# Fitting a minibinder to a FliG middle-domain protein

A surface that mixes oily and charged side chains poses a chemical problem: a binder must cover the nonpolar parts without leaving charges buried and unpaired. Here that surface belongs to the flagellar motor switch protein FliG middle domain-containing protein of the Bacillus cereus group. Every structure and change in binding below is computed, and none is confirmed by measurement.

Target sequence: MNLKETCTLLMSHPKIKDILFDVITNRTIKVQAVFLSHVSYRDAGRYLEGLTERKRYDVCKQIAELHRIPKWEMQQIIKEIVDEVNVRVNHGVKKDYYSRSKVSAQDTMNGLYRELSPKLKAEMEESVAEEGIHMR

Starting binder, 93 residues: SLTEEEREEIERDIRRIRKGIRFLRKLLKAVEEAKREVERAIEEGEDVPEEVMDEARDLDLKIRAVIVGINFGLLENAIRLRRNEDRLEEDEQ

The predicted pose of the binder on its target:
């Protein structure tokens, strides 16, 4: 299992993607490079197009040098990004709730269910059966 | 102004949304417990092969991404709930 799968999961939701881009733009060039190297080239390109030429050059240069960064350090960087996104979601961004994007509780559960170990799936199925909600 | 049927439909929606919020909160607690177990295993991992530690860190990150999804679902349902409540309040005035 790898960082690319985790970042791809996060980027699959349009509103979370927007929050992620906003979070990384306020972080160092190294942080931006680590994140962008684990998303699709299309999403990375879209983000880079929004940067100044100087920042774009700096980020791309750092991406070319990522082989010098151990995986555990990249894991820590991604963890800090995800934690910040979670903070923002918990406090709510009021102007974003008018967005046309939708995530339902059922869609969230379907995505979660596919990514969990069999043991955790069994525990979750026992917990949710009493609420009348079904996993897929 | 709302008809009796429209008012009853909004009240049914409010009950459904509140049930969904309670479910998501229960799920969040379970997933947060799973996160704490993985974090503890990472912290207590002495003499564990680096490949196994790599996998544990990847699992920890995936669980954190799942938590983001749950919290976003809670936010979205809170917005829907407030909107329905506002419609009922406006009709009472």
């Amino acid at each position: 299992m790898n960082l690319k799968e985790t970042c791809t999961l996060l980027m699959s939701h349009p509103k979370i993607k927007d929050i992620l881009f906003d979070v990384i733009t306020n972080r160092t060039i190294k942080v931006q490079a680590v994140f962008l190297s684990h998303v699709s080239y299309r999403d990375a390109g879209r983000y880079l197009e929004g940067l100044t030429e100087r920042k774009r050059y700096d980020v791309c240069k750092q991406i070319a040098e990522l082989h010098r960064i151990p995986k555990w350090e990249m894991q820590q960087i991604i963890k800090e990004i995800v934690d910040e996104v979670n903070v923002r979601v918990n406090h709510g961004v009021k102007k974003d709730y008018y967005s046309r994007s939708k995530v339902s509780a059922q869609d969230t559960m379907n995505g979660l269910y596919r990514e969990l170990s069999p043991k955790l799936k069994a525990e979750m199925e026992e917990s949710v059966a009493e609420e009348g909600i079904h996993m897929r | 102004s709302l008809t009796e049927e429209e008012r009853e439909e909004i009240e049914r929606d409010i009950r459904r949304i509140r049930k969904g919020i309670r479910f998501l909160r229960k799920l969040l607690k379970a997933v947060e417990e799973a996160k704490r177990e993985v974090e503890r295993a990472i912290e207590e991992g002495e003499d564990v092969p680096e490949e196994v530690m790599d996998e544990a860190r990847d699992l920890d990150l995936k669980i954190r991404a799942v938590i983001v999804g749950i919290n976003f679902g809670l936010l979205e349902n809170a917005i829907r709930l407030r909107r329905n409540e506002d419609r009922l309040e406006e009709d009472e005035q």

Each mutant is built from the incumbent, the best design so far, and compared with it. All substitutions are in the binder, which meets the target mainly through its helix 2.

## The middle and ends of helix 2

Are Leu24Ile and Val68Ser together expected to enhance or reduce affinity? They are expected to reduce it greatly. In helix 2, Val68 rests against the target's Leu10, Ile16, Val85 and Asn86, while Leu24 in helix 1 has no steady contact. The mutant cannot be placed reliably. A small hydroxyl group probably suits this oily patch poorly, although Ile24 may contribute.

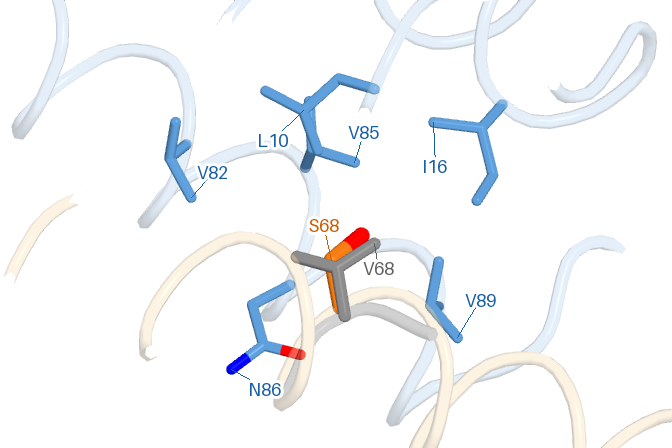
Val68Ser, laid onto the earlier pose near target Leu10, Ile16, Val85 and Asn86, with the old side chain gray, the new one orange and target residues blue. The close-ups each come from a single predicted structure, whose polar contacts are dashed; a bond that most other predictions lack is treated as absent in the text.

Does pairing Arg57Ala with Asn77Gly raise, lower or preserve predicted binding? It lowers it. Arg57 lies against the target's Gln75, Asn77 makes no lasting contact, and the mutant's placement is uncertain. Alanine may be too short to reach Gln75, or glycine may loosen helix 2.

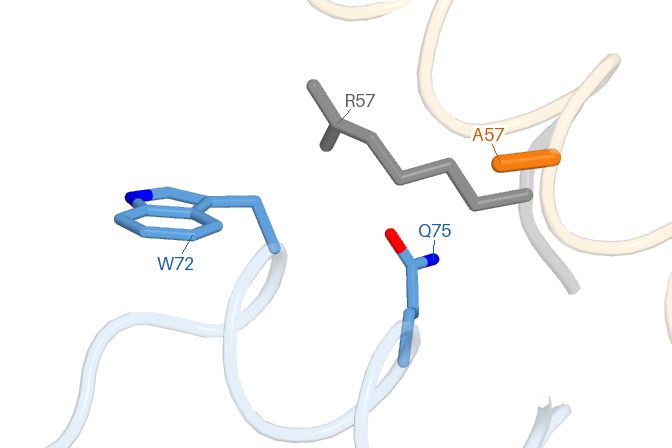
Arg57Ala beside target Trp72 and Gln75.

With Ala78Glu and Arg80Tyr, would the modelled binder hold on more firmly? Yes, more firmly, and both are carried forward. Neither original residue touches the target steadily, nor does Glu78, but Tyr80 meets the target's Lys102. The pose shifts, bringing binder Phe23, Lys62 and Ile79 to target Met135, Glu5 and Tyr98, respectively. The gain may owe as much to this repositioning as to the new ring.

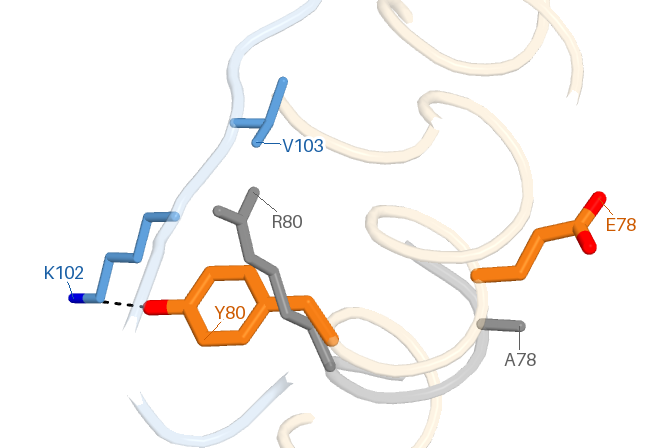
Arg80Tyr and Ala78Glu, with target Lys102 and Val103.

Will Glu76Phe and Arg83Ala let the binder engage more strongly? No, far less strongly, by prediction. Glu76 grazes the target loop around Tyr97 and Val103, and Arg83 leans on that loop's Ser99. No dependable pose emerges for the mutant. A bulky ring may crowd the loop while alanine gives up reach, but their effects cannot be separated.

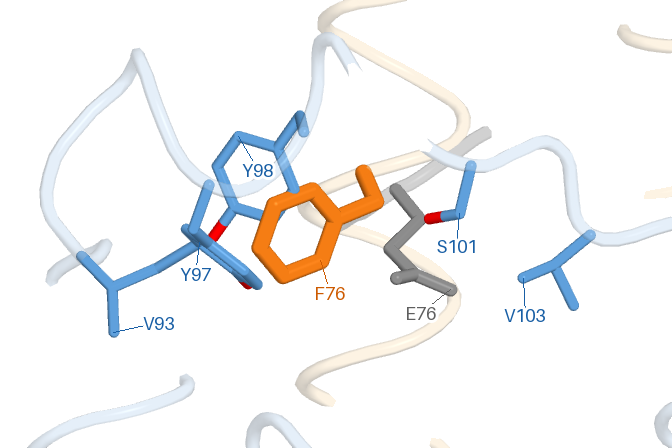
Glu76Phe, laid onto the earlier pose near target Tyr97, Tyr98, Ser101 and Val103.

## The target's N-terminal region and the interface edges

Is the Lys62Leu, Gly69Leu mutant predicted to improve on the incumbent? Yes, and it becomes the incumbent. Position 62 trades salt bridges with the target's Glu5 and Glu115 for contact with its Met1. Gly69 only skims the surface, whereas Leu69 settles against target Leu9 and Leu112. Filling that nonpolar space with a better helix former plausibly outweighs the lost salt bridges.

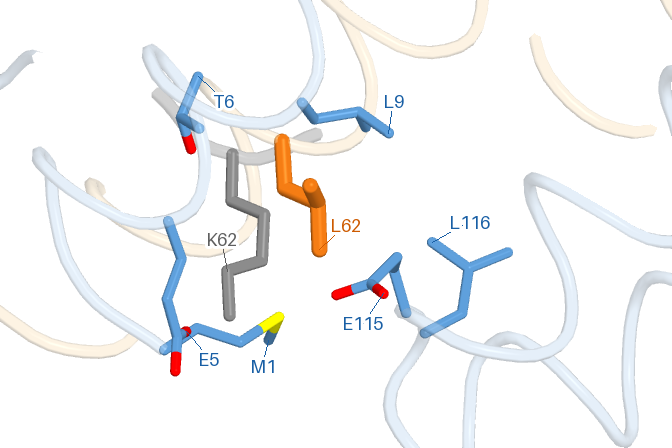
Lys62Leu among target Met1, Glu5 and Glu115.

Do Ala65Phe and Tyr80Arg reduce predicted affinity? Yes, sharply. Ala65 touches the target's Leu10. Phe65 also reaches Leu9, but binder Val68 loses Leu10 and binder Leu69 loses Leu9, suggesting that the ring displaces its neighbours. Tyr80 has no steady contact in this incumbent, and Arg80 only brushes target Val103 and Ser104.

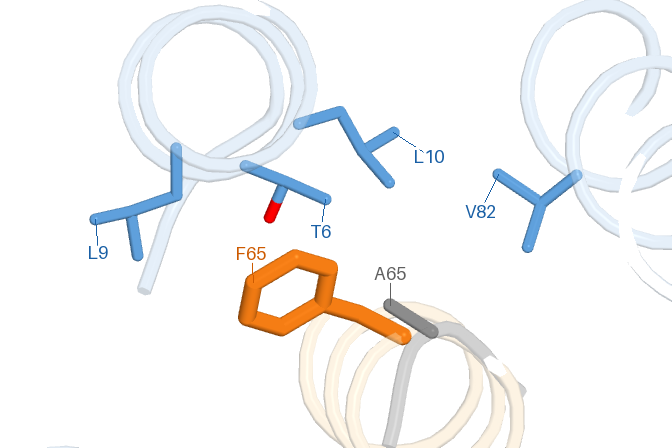
Ala65Phe against target Thr6, Leu9, Leu10 and Val82.

What effect on affinity is expected from Asp54Asn with Arg83Lys? Essentially none, so the incumbent stays. Asn54 keeps the backbone hydrogen bond to the target's Gln75 and adds contact with its Lys71. Lys83 bonds to the backbone of target Ser99, in a loop Arg83 only grazes, while binder Arg57 loses a hydrogen bond to Gln75. Both ends of the contact strip seem to tolerate similar polar residues.

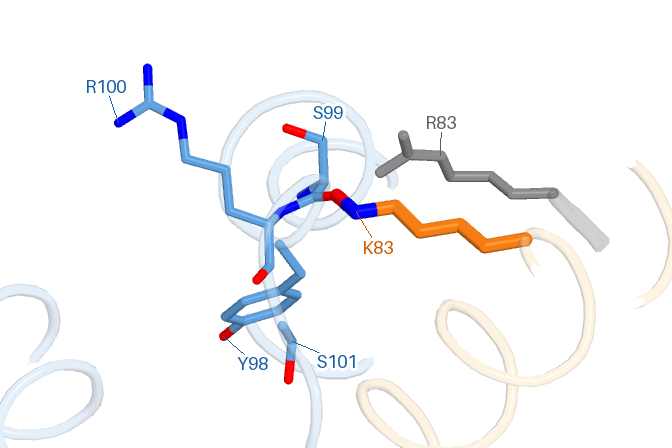
Arg83Lys beside the target loop from Tyr98 to Ser101.

Do Leu27Met and Ala65Leu raise, lower or preserve computed binding? They lower it. In helix 1, Met27 reaches the target's Met109 and Met124, where Leu27 only skims Met124. Leu65 adds target Thr6 and Leu9 to alanine's Leu10. Yet binder Val68 and Leu69 lose the same partners as with Phe65, again pointing to crowding at position 65.

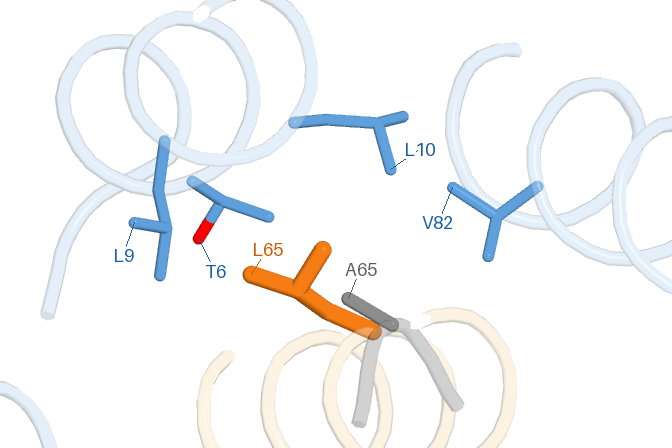
Ala65Leu against target Thr6, Leu9, Leu10 and Val82.

## Helix 1 and the stretch facing the target's Gln75 and Lys79

Would Ala34Glu and Glu37Ile give a firmer predicted hold? No, about the same, and neither is kept. These helix 1 positions make no lasting target contact before or after, which probably explains why moving a charge between them matters so little.

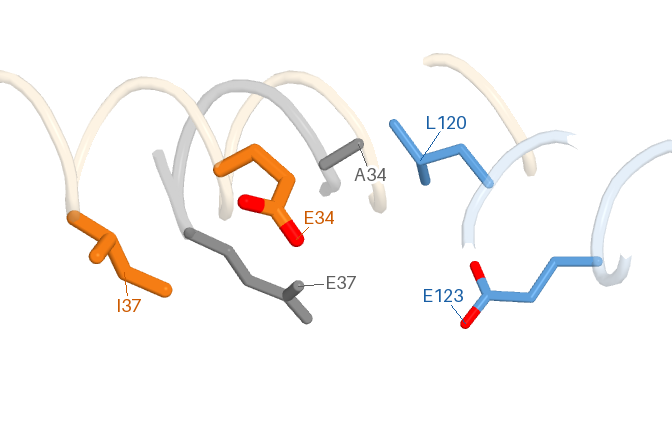
Ala34Glu and Glu37Ile, with target Leu120 and Glu123.

Will Arg64Ile and Arg83Met strengthen the modelled interaction? No, they weaken it. Arg64 forms a salt bridge with the target's Asp83, despite lying near the like-charged Lys79. Ile64 touches target Lys79 and Val82 but cannot pair with the acid, and Met83 loses arginine's light loop contact. New salt bridges from binder Glu39 and Asp60 to Lys79 apparently fail to compensate.

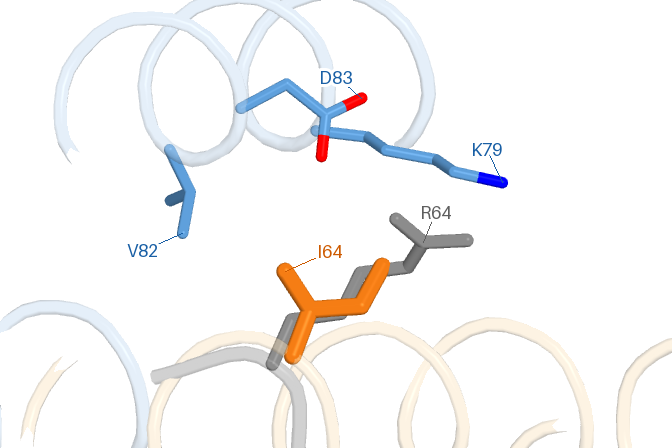
Arg64Ile near target Lys79, Val82 and Asp83.

Is Leu61Phe with Phe72Tyr predicted to be an improvement? No, a large step backward. Leu61 lies along the target's Gln75 and Lys79, while Phe61 moves to its Leu3, Thr6, Cys7, Ile78 and Val82. Tyr72 keeps target Lys15 and Ile16 but loses His13 and Val89. The ring at 61 may be too bulky, or the hydroxyl at 72 awkward to bury.

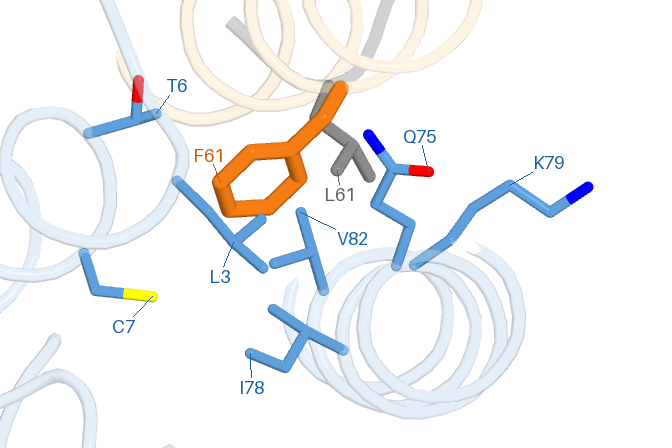
Leu61Phe among target Leu3, Thr6, Cys7, Gln75, Ile78, Lys79 and Val82.

Do Arg57Glu and Arg64Lys reduce expected affinity? Yes, greatly. Glu57 gives up arginine's hydrogen bond and close fit with the target's Gln75. Lys64 retains the salt bridge to target Asp83 but shifts from Lys79 to Val82, and binder Asn71 loses its bond to target Asn86. As with Ala57, losing the hold on Gln75 is a plausible cause, though neither substitution is tested alone.

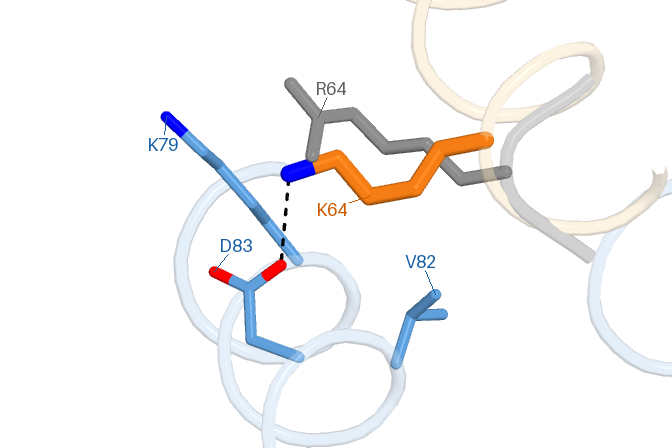
Arg64Lys near target Lys79, Val82 and Asp83.

## The centre of helix 2

Are Ala65Phe and Leu69Gly expected to enhance or reduce affinity? They are expected to reduce it severely. Glycine abandons the target's Leu9 and Leu112. In a shifted pose, Phe65 spreads from target Leu10 to Ile16, Val82, Val85, Asn86 and Val89, while binder Asp58 and Leu61 lose contacts. Even with its neighbour trimmed, the ring does not appear to replace Leu69.

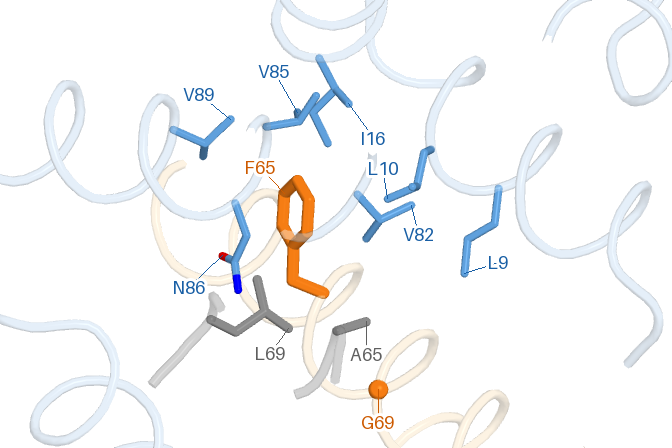
Ala65Phe and Leu69Gly, with target Leu9, Leu10, Ile16, Val85 and Val89.

Do Leu61Ile and Leu62Asn raise, lower or preserve predicted binding? They raise it, and both are kept. Ile61 holds the target's Gln75 and Lys79 and adds its Leu3, while Asn62 touches target Met1 just as leucine does. Binder Leu69 also gains target Leu10. A differently branched side chain may fit better at 61, and position 62 evidently need not be oily.

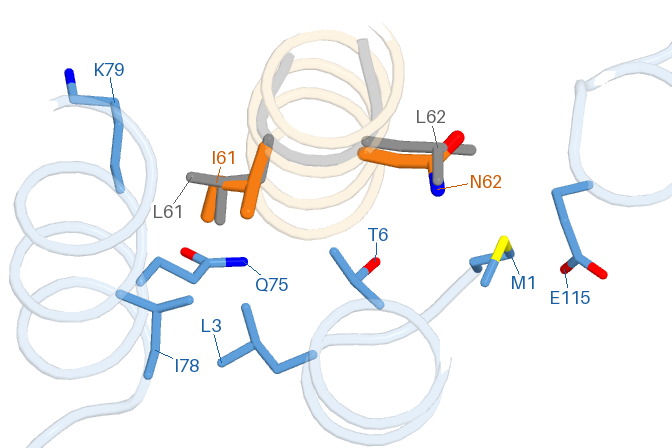
Leu61Ile and Leu62Asn near target Met1, Leu3, Gln75 and Lys79.

With Ile67Gln and Leu69Ser, would the modelled hold be firmer? No, less firm. Gln67 rests on the target's Asn86, which Ile67 hardly reaches. Ser69, however, keeps only target Leu112, giving up Leu9, Leu10 and His13. Like the glycine mutants, this suggests that position 69 benefits from nonpolar bulk.

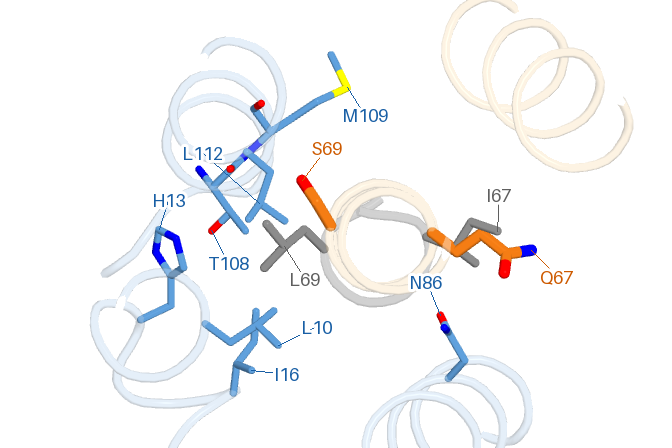
Leu69Ser and Ile67Gln, with target Leu10, His13, Asn86 and Leu112.

Will Ala34Val and Phe72Leu let the binder engage more strongly? No, about as strongly, by prediction, so the incumbent remains. Val34 loses alanine's faint contact with the target's Leu120 and Glu123. The pose shifts, and Leu72 keeps target Ile16 but not Lys15, Val89 or Tyr97. The contacts do not explain why these losses cost so little.

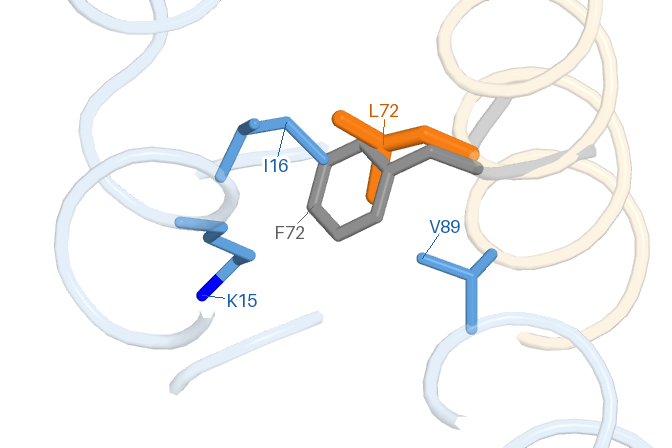
Phe72Leu near target Lys15, Ile16 and Val89, with the old binder laid onto the new pose.

## The whole interface

The best design differs from the start by Leu61Ile, Lys62Asn, Gly69Leu, Ala78Glu and Arg80Tyr. It is predicted to bind far better, with a confidently modelled interface.

Final sequence: SLTEEEREEIERDIRRIRKGIRFLRKLLKAVEEAKREVERAIEEGEDVPEEVMDEARDLDINIRAVIVLINFGLLENEIYLRRNEDRLEEDEQ

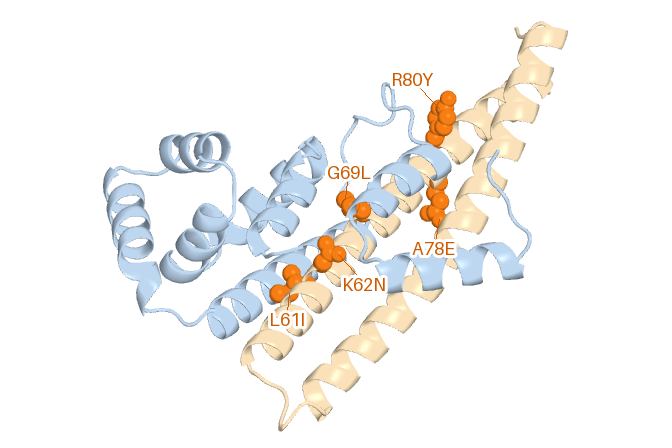
The final complex, with the target pale blue, the binder pale orange and side chains that differ from the start as orange spheres.

## What this target wants

The predictions favor a closely fitted nonpolar strip on binder helix 2: Ile61 against target Leu3, Gln75 and Lys79, a small Ala65 over target Leu10, Val68 on target Leu10 and Val85, and Leu69 between target Leu9 and Leu112. Binder position 72 accepts phenylalanine or leucine beside target Ile16. Helix 1 adds nonpolar support through Phe23, Leu24 and Leu27.

Around this strip, the models favor keeping polar partners: binder Arg57 at target Gln75, Asp58 at target Lys71, Arg64 at target Asp83, Asn71 at target Asn86 and Asn90, and arginine or lysine at 83 for the backbone of target Ser99. Binder positions 34, 37 and 62 look more tolerant.

Because substitutions come in pairs, individual blame is inferred. Still, the predictions argue against enlarging position 65, shrinking 69, making 68 polar, replacing the arginines at 57 and 64, or introducing aromatic rings at 61 and 76.